A nanobody against a Salinisphaera flavin reductase family protein

A lysine on a surface loop of the target reached into the CDR3 loop of the starting nanobody, offering both a charged tip and a hydrocarbon stem. The target was a flavin reductase family protein from an unclassified Salinisphaera. All structures and binding outcomes here came from computation, and none from experiment.

Target sequence: MRQENLAYASSLAQPRVDGDLFRRCVSRFATGVTVVTVGDTQHGFHGTTANSFVSVSLAPPTVLISLKPGRMHDLIRRAGRYGISILNDNQKDLSSHFAGQRDPGRSCGIDRHIDVPILKDSMAHLICELTSTVNVHDHTLFIGEVIGCDHQEASPLIFYGSEYANLNAAG

Starting nanobody: QVQLQESGGGLVQAGGSLRLSCAASGNTSGIDTMGWYRQAPGKEREFVAGIGGSYPLYADSVKGRFTISRDNAKNTVYLQMNSLKPEDTAVYYCAASDSDQWWDYWGQGTQVTVSS

Modelled complex:
């Protein structure tokens, strides 16, 4: 009994929550998929896939994304403006590309609005002006005021269970 | 595949300094971000510092004492640790990523021990 309690106390020196269990738990929260875009002098633009998108405030219209340190982090801070494109169910390959499976030969349709790049044919887009950042461990929360947006009829690309999914078609 | 190898750990007195290095090998062309985590006995692994592009990010507990830097030509990240405290005693892990969301690659770790 006592030795089992000491061994159990030793095993409690592990993380309070297992990282894989944590990821499985949060993956049960279905999300849409976005691509964050910003101007980049080397390639015209840089993009990264994110499902950490949150609508924060109506007045002023405000959104949030969460990103690791990286090229996107640096570019957003320097440019002060960025685009968010909400993907439709035909854009799974674009999502994979901007999530790190980058294909340098891939042609990506880009529109520019107020000199901010957005993905062509997306379900919706938001043009954001950075207003503040908050560092949280290994991520930064980027808080931006939406200064332009539009949308079109389309079915969304869904992310659920760490996999892409689509809404069911009506039968 | 990317492989990460840490070095530079050891025993040091409080107030002292150490410099950790982490070299990446293998298919490194896509590595966007490199960084450091640490795990002290009886504690959860925690973020220490990361660098992507030109912007470093530090945990509050190490700001002003630790400096992260990166040599892209050598695919190596460095952690200069100054004004070390006994609380900095931990195994330090190198991490790297080829995406903006997750840390994909991890080193084996190097022990840093700070004696009072």
């Amino acid at each position: 009994m006592r030795q089992e309690n000491l061994a159990y106390a030793s095993s409690l020196a592990q993380p309070r929550v297992d990282g894989d269990l944590f990821r499985r738990c949060v993956s049960r929260f279905a999300t849409g998929v976005t691509v964050v875009t910003v101007g980049d002098t080397q390639h015209g633009f840089h993009g990264t896939t994110a499902n950490s998108f949150v609508s924060v405030s109506l007045a002023p219209p405000t959104v949030l994304i969460s990103l690791k340190p990286g090229r996107m982090h640096d570019l957003i801070r320097r440019a002060g403006r960025y685009g968010i494109s909400i993907l439709n169910d035909n854009q799974k390959d674009l999502s994979s590309h901007f999530a790190g499976q980058r294909d340098p030969g891939r042609s990506c349709g880009i529109d520019r609005h107020i000199d901010v790049p957005i993905l062509k044919d997306s379900m919706a887009h938001l043009i954001c002006e950075l207003t503040s950042t908050v560092n949280v461990h290994d991520h930064t929360l980027f808080i931006g005021e939406v200064i332009g947006c539009d949308h079109q009829e389309a079915s969304p690309l869904i992310f659920y269970g760490s996999e892409y999914a689509n809404l069911n078609a009506a039968g | 595949q990317v492989q990460l190898q840490e070095s530079g750990g050891g025993l040091v007195q409080a107030g002292g300094s150490l410099r950790l290095s982490c070299a990446a090998s293998g298919n490194t062309s896509g590595i966007d971000t490199m960084g450091w985590y640490r795990q002290a006995p009886g504690k959860e692994r925690e973020f220490v510092a990361g660098i992507g592009g030109s912007y470093p990010l530090y945990a509050d507990s190490v700001k002003g004492r630790f400096t992260i830097s990166r040599d892209n030509a050598k695919n190596t990240v460095y952690l200069q640790m100054n004004s070390l405290k006994p609380e900095d005693t931990a195994v330090y892990y190198c991490a790297a990523s080829d995406s903006d969301q997750w840390w994909d690659y991890w080193g084996q770790g190097t022990q840093v021990t700070v004696s009072s």

Numbering ran sequentially along each chain, without an antibody scheme. The site comprised the loop bearing that lysine, Lys68, a helix carrying Arg71 and Asp74, and another loop around Asp138. Each mutant was compared with the reference, the best design up to that point, and all substitutions were in the nanobody.

1. In CDR2, glycine 53 and serine 54 were both changed to aspartate. The glycine had grazed target Gly70 and Arg71, and the serine had hydrogen-bonded to target Asp74. Predicted affinity rose, and the mutant became the reference. Asp53 formed a salt bridge with target Arg71, and Asp54 with target Arg78. These pairings probably outweighed repulsion from the target's nearby Asp74.

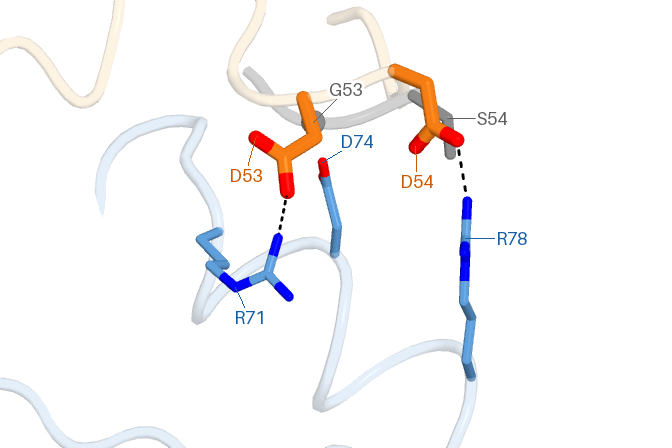
Glycine 53 and serine 54 to aspartate, with old side chains gray, new ones orange, and target Arg71, Asp74 and Arg78 blue. Each close-up shows one of several predicted models, with close polar atoms joined by dashes; the text counts only contacts that most of the models share.

2. In CDR3, tryptophan 103 was changed to proline. It had rested against target Lys68 and Asp138, hydrogen-bonding to the latter. The modelled interface improved greatly, and this mutant became the reference. Proline itself made little contact, but the nanobody shifted: its Asp32 gained a salt bridge with target Lys68, and its Asp100 gained packing and a backbone hydrogen bond with target Ala99. Some packing on target Arg16 and Arg23 was lost. The benefit probably came from reseating the loop.

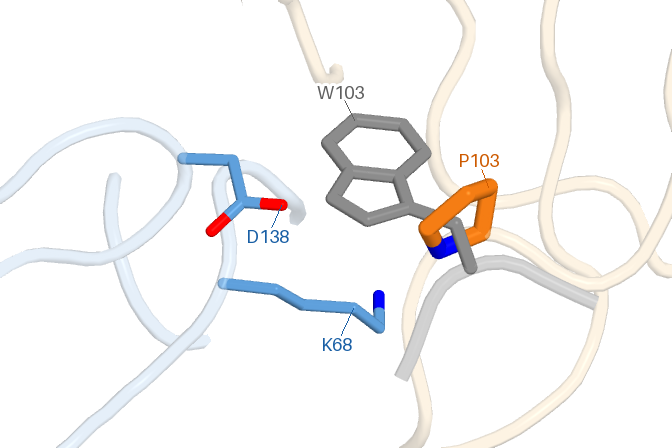
Tryptophan 103 to proline, beside target Lys68 and Asp138.

3. Glycine 52 was changed to asparagine, aspartate 54 to arginine and tryptophan 102 to tyrosine. In CDR2, Gly52 had brushed target Pro69, Gly70 and Asp74, and Asp54 had paired with target Arg78. In CDR3, Trp102 had lain against target Lys68 and Asp138. Predicted affinity fell sharply. No reliable binding geometry emerged, so the responsible substitution could not be identified.

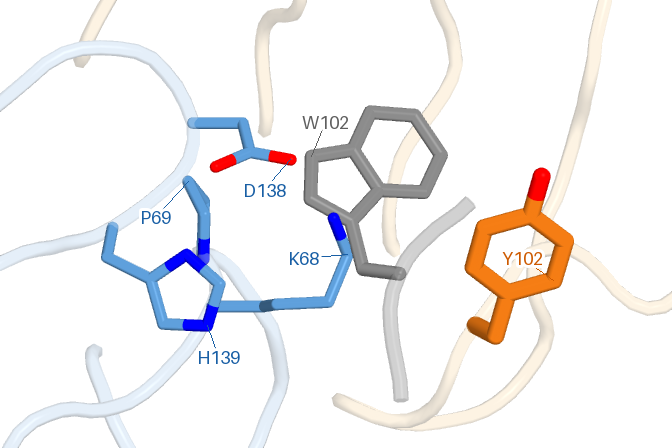
Tryptophan 102 to tyrosine, with target Lys68, Pro69, Asp138 and His139.

4. In CDR1, threonine 33 was changed to leucine. It had sat against target Pro69, hydrogen-bonding to that residue's backbone and to target Lys68. This substitution alone was predicted to destabilize the complex severely, and the nanobody could not be placed with confidence. Leucine has no hydroxyl and was probably too bulky here.

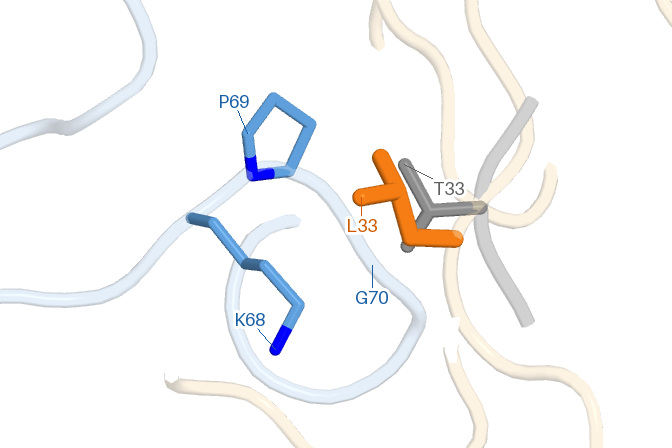
Threonine 33 to leucine, near target Lys68, Pro69 and Gly70.

5. Aspartate 32 in CDR1 was changed to glutamate, and glycine 50 in CDR2 to arginine. Asp32 had engaged the target's Lys68, Gly70 and Arg71 backbone, while Gly50 had skimmed target Pro69. The modelled interface deteriorated badly, leaving no dependable arrangement. Either longer side chain may have crowded the target loop.

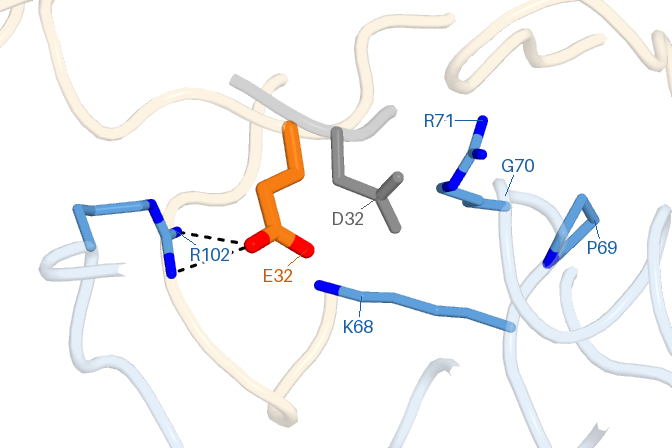
Aspartate 32 to glutamate, with target Lys68 through Arg71 and Arg102.

6. Glycine 52 was changed to arginine and aspartate 54 to tyrosine. The former had lain close to target Pro69 and Gly70, and the latter had bonded to target Asp74 and Arg78. The pair was predicted to diminish binding greatly. The docking was uncertain, but a lack of room for arginine was a plausible cause.

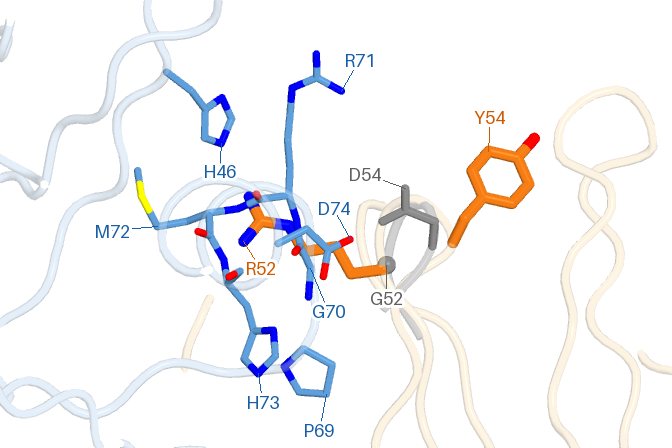
Glycine 52 to arginine and aspartate 54 to tyrosine, overlaid on the reference pose beside target Pro69 through Asp74.

7. Aspartate 32 was changed to proline. It had formed a salt bridge with target Lys68 and a hydrogen bond to the backbone of target Arg71. Predicted affinity dropped steeply. Proline only grazed target Gly70, and the nanobody's Thr33 and Asp100 lost their bonds to target Lys68 and Ala99, respectively. New CDR3 contacts with target Thr48 and Lys68 apparently could not replace this polar network.

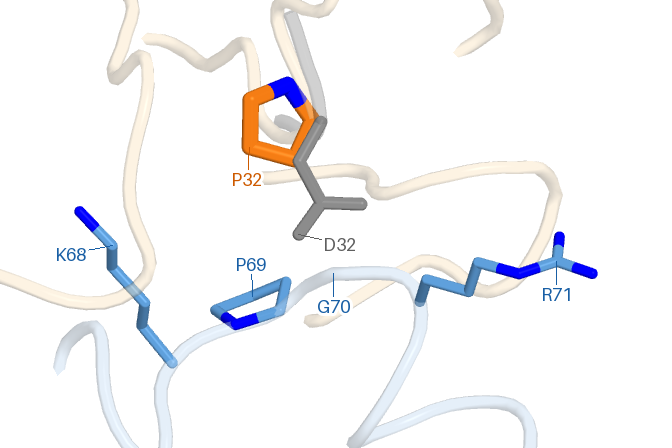
Aspartate 32 to proline, facing target Lys68 through Arg71.

8. Threonine 33 was changed to serine and, in CDR3, serine 97 to aspartate and aspartate 98 to proline. Thr33 had held target Lys68 and Pro69, whereas the others had lightly touched target Lys68 and Gly100, respectively. The modelled interface deteriorated. Ser33 kept only the bond to the target's Pro69 backbone, and Asp97 met target Lys68 without forming a salt bridge. The nanobody also lost its Asp32 salt bridge and the hold of Asp100 on target Ala99. The missing methyl group or a stiffer CDR3 may have contributed.

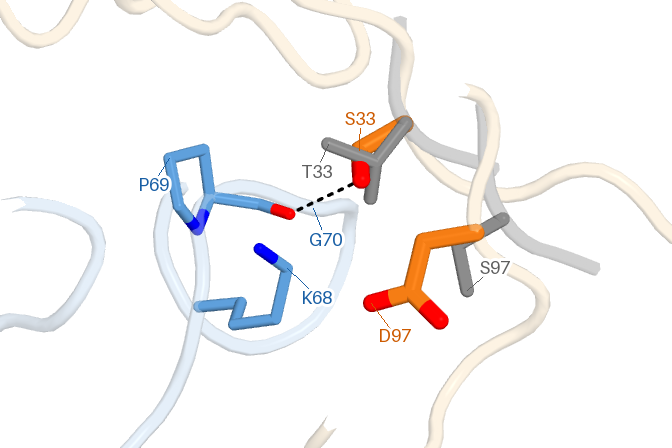
Threonine 33 to serine and serine 97 to aspartate, with target Lys68, Pro69 and Gly70.

9. Aspartate 32 was changed to asparagine, glutamine 101 to leucine and proline 103 to tyrosine. Asp32 had paired with target Lys68, while the CDR3 residues had made glancing contacts around target Arg23, Lys68 and Asp138. Predicted affinity fell markedly. Asn32 lost the aspartate's bonds, Leu101 found little to touch, and Tyr103 leaned on target Asp138. Packing on target Arg16 and Arg23 returned, suggesting that an aromatic residue at 103 partly reversed the earlier shift.

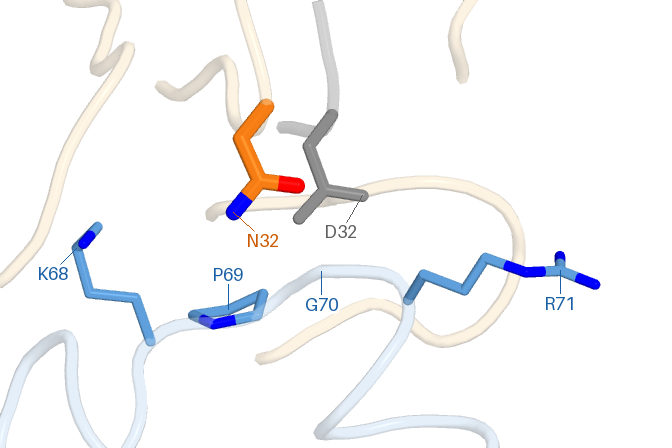
Aspartate 32 to asparagine, beside target Lys68 through Arg71.

10. Glycine 52 was changed to tyrosine and aspartate 53 to asparagine. The glycine had skirted target Pro69 and Gly70, and the aspartate had paired with target Arg71. The mutant was predicted to destabilize the complex strongly and had no well-defined pose. Added bulk and lost charge were both possible causes.

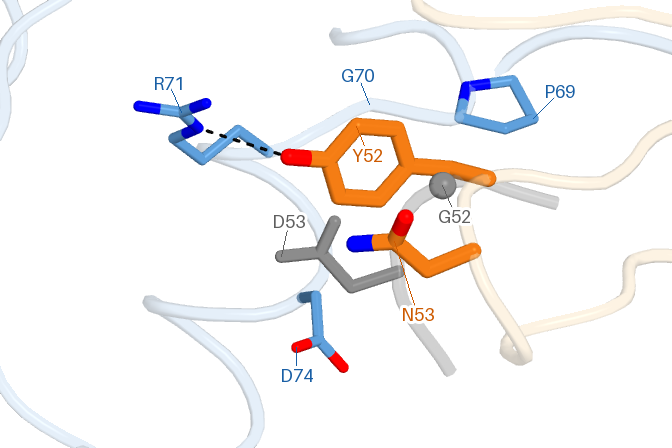
Glycine 52 to tyrosine and aspartate 53 to asparagine, with target Pro69, Gly70, Arg71 and Asp74.

11. Glycine 52, in faint contact with target Pro69, Gly70 and Asp74, was changed to phenylalanine. Predicted affinity plunged, and no trustworthy placement remained. This mutant isolated position 52, suggesting that glycine's value lay in letting CDR2 approach the target closely.

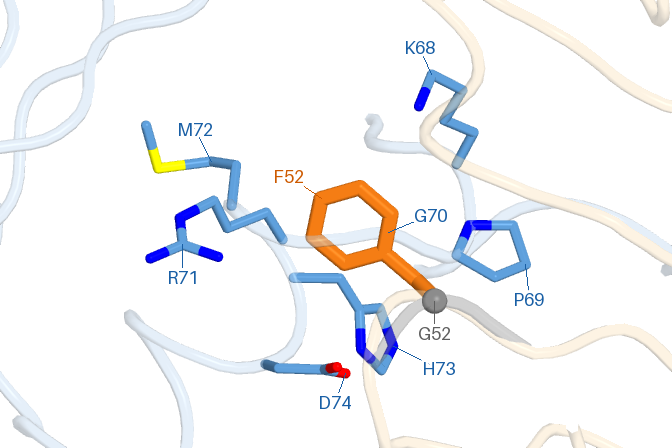
Glycine 52 to phenylalanine, overlaid on the reference pose beside target Lys68 through Asp74.

12. Aspartate 32 was changed to glutamate and serine 99, in CDR3, to alanine. Asp32 had linked target Lys68 and Arg71, and Ser99 had brushed target Lys68, Ala99 and Gly100. The modelled interface deteriorated greatly. The new alanine contacted target Ala99 and bonded through its backbone to target Lys68, but Glu32 made no salt bridge, and the nanobody's Thr33, Asp100 and Trp102 lost hydrogen bonds. Charge alone seemed insufficient at position 32 without the matching length.

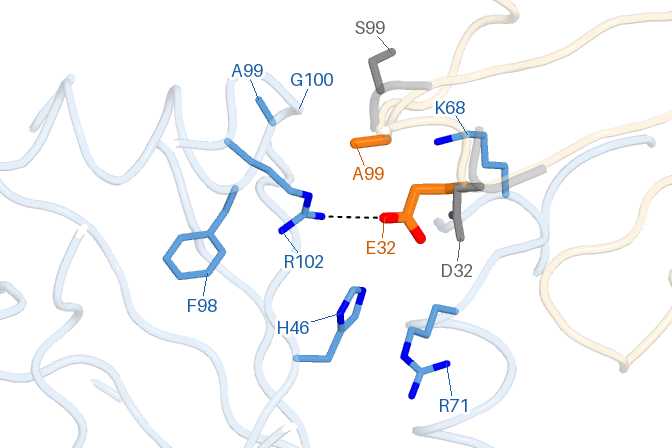
Aspartate 32 to glutamate and serine 99 to alanine, with target His46, Lys68, Arg71 and Ala99.

13. Glycine 52 and aspartate 53 were changed to serine, and glutamine 101 to lysine. Asp53 had bonded to target Arg71 and Asp74, while Gly52 had grazed the target's Pro69 loop and Gln101 its Arg23 and Lys68. The substitutions were predicted to diminish binding severely. Ser52 gained hydrogen bonds to target Gly70 and Asp74, but the Arg71 salt bridge vanished, Lys101 added little, and nanobody Leu57 left target Asp138 and His139. Even a small side chain at 52 may have displaced CDR2.

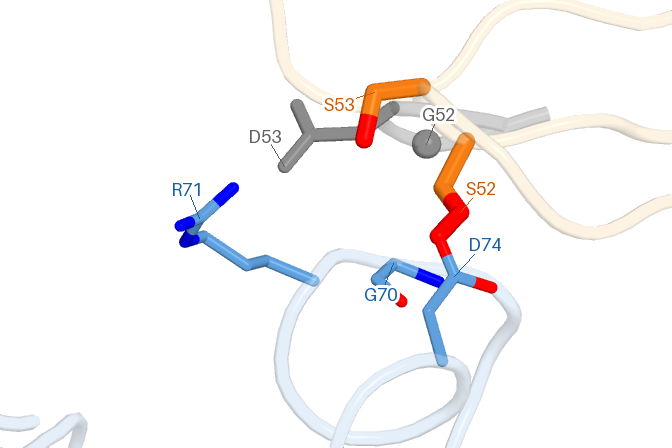
Glycine 52 and aspartate 53 to serine, near target Gly70, Arg71 and Asp74.

14. Tyrosine 55 in CDR2 was changed to phenylalanine, serine 99 to arginine and tryptophan 102 to leucine. Tyr55 had covered target His73, Asp74 and Arg77, Ser99 had skimmed target Ala99, and Trp102 had engaged target Lys68 and Asp138. Predicted affinity fell sharply. In a shifted pose, Phe55 lost target His73, Arg99 made scant contact, and Leu102 moved to target Arg23. Losing the large indole may have unsettled CDR3, although its effect was not isolated.

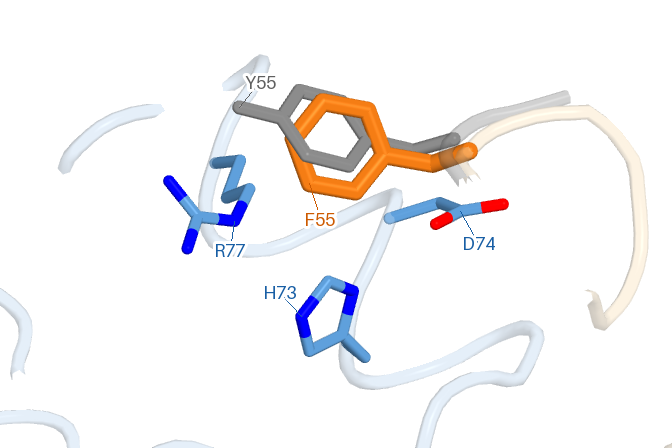
Tyrosine 55 to phenylalanine, with target His73, Asp74 and Arg77.

15. In CDR2, isoleucine 51 was changed to tryptophan, aspartate 54 to proline and leucine 57 to isoleucine. Ile51 had just reached target Pro69, Asp54 had bonded to target Asp74 and Arg78, and Leu57 had nestled among target Pro69, Asn135, Asp138 and His139. The modelled interface deteriorated drastically. No credible pose remained to explain this, though added bulk, a constrained backbone or altered branching could each have distorted the loop.

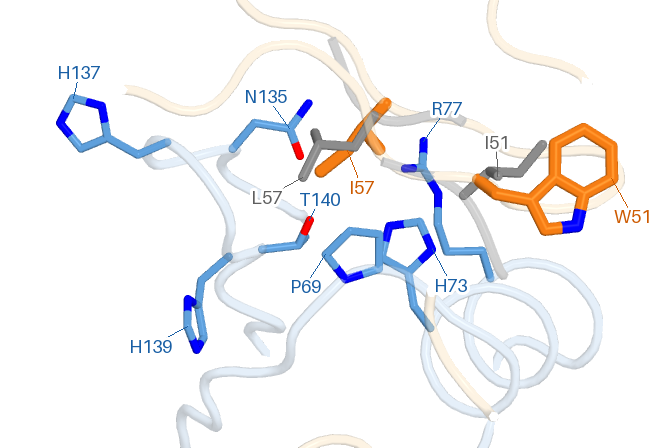
Leucine 57 to isoleucine and isoleucine 51 to tryptophan, with target Pro69, His73, Asn135 and His139.

16. Aspartate 54 and aspartate 98 were changed to serine, and glutamine 101 to leucine. Asp54 had paired with target Arg78, Asp98 had grazed target Gly100, and Gln101 had brushed target Arg23 and Lys68. The substitutions were predicted to stabilize the complex, and the mutant became the reference. The nanobody shifted, seating Leu101 against target Thr49, Ala50, Asn51, Phe159 and Tyr164. Ser98 bonded to the target's Ala99 backbone, and Ser54 kept a backbone bond to target Asp74. The new packing plausibly outweighed the salt bridges lost at nanobody positions 32 and 54. Leu101 had missed this patch in mutant 9, so its fit apparently depended on the other residues.

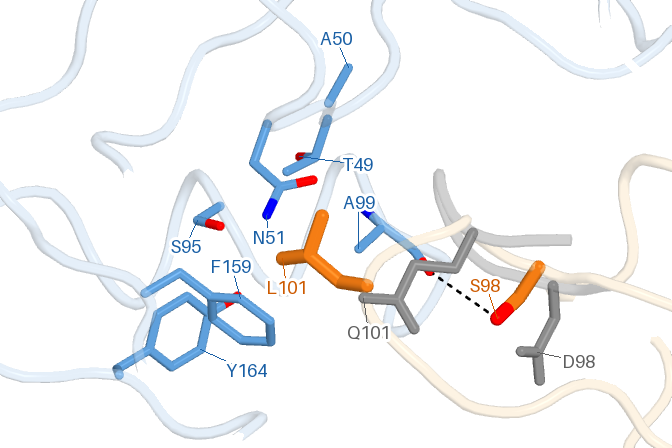
Glutamine 101 to leucine and aspartate 98 to serine, with the earlier nanobody overlaid on the mutant's pose near target Thr49, Ala50, Asn51, Ala99, Phe159 and Tyr164.

17. Leucine 57 was changed to phenylalanine and leucine 101 to methionine. The first had sat between the target's Pro69 and Asp138 loops, and the second against the patch around target Phe159 and Tyr164. Predicted affinity fell steeply, and the binding geometry became uncertain. Both replacements were hydrophobic, so shape probably mattered at one or both positions.

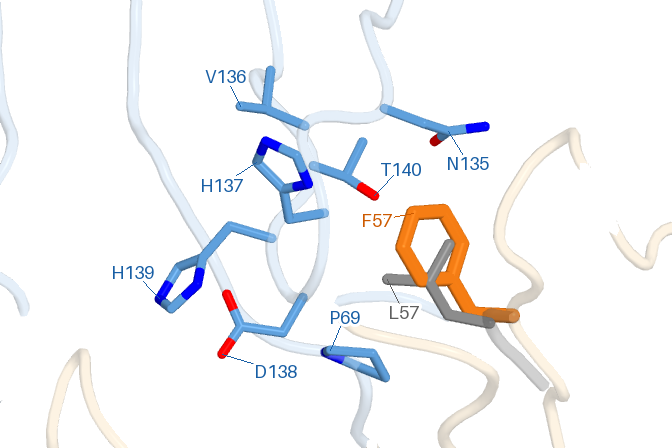
Leucine 57 to phenylalanine, with target Pro69 and Asn135 through Thr140.

Mutant 16 was the best design overall, with predicted affinity far above that of the starting nanobody. It carried glycine 53 to aspartate, aspartate 98 to serine, glutamine 101 to leucine and tryptophan 103 to proline, while position 54 had returned to serine.

Final nanobody: QVQLQESGGGLVQAGGSLRLSCAASGNTSGIDTMGWYRQAPGKEREFVAGIGDSYPLYADSVKGRFTISRDNAKNTVYLQMNSLKPEDTAVYYCAASSSDLWPDYWGQGTQVTVSS

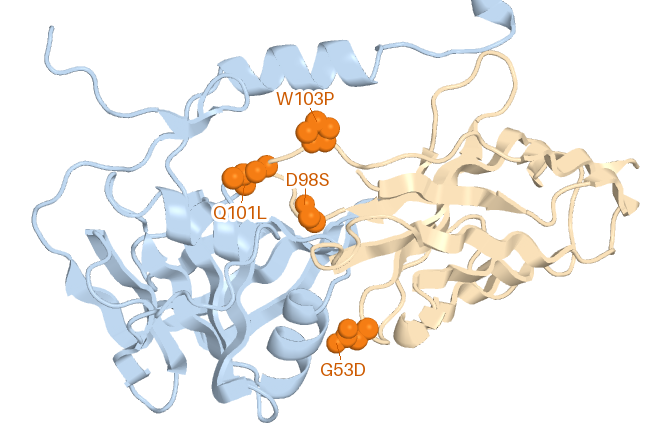
The final complex, with the target pale blue, the nanobody pale orange and side chains that differ from the start as orange spheres.

The predictions favored a binder that met the target's basic residues with short acidic side chains: Asp100 and Asp104 at target Lys68, and Asp53 at target Arg71. Along the loop between those residues, they preferred the binder's compact Asp32, Thr33 and Gly52. Packing came from binder Tyr55 on the helix, Leu57 between the loops, and framework Tyr37 and Phe47 around target Asp138. In CDR3, they favored proline at 103, with Ser98 bonding to the target backbone and Leu101 and Trp102 covering target Phe159 and Tyr164.

The predictions most clearly disfavored proline at binder position 32, leucine at 33 and a bulky residue at 52. Combined substitutions also argued, less directly, against other replacements of Asp32, removing the charge at 53, restoring an aromatic residue at 103, shrinking Trp102, or reshaping the leucines at 57 and 101.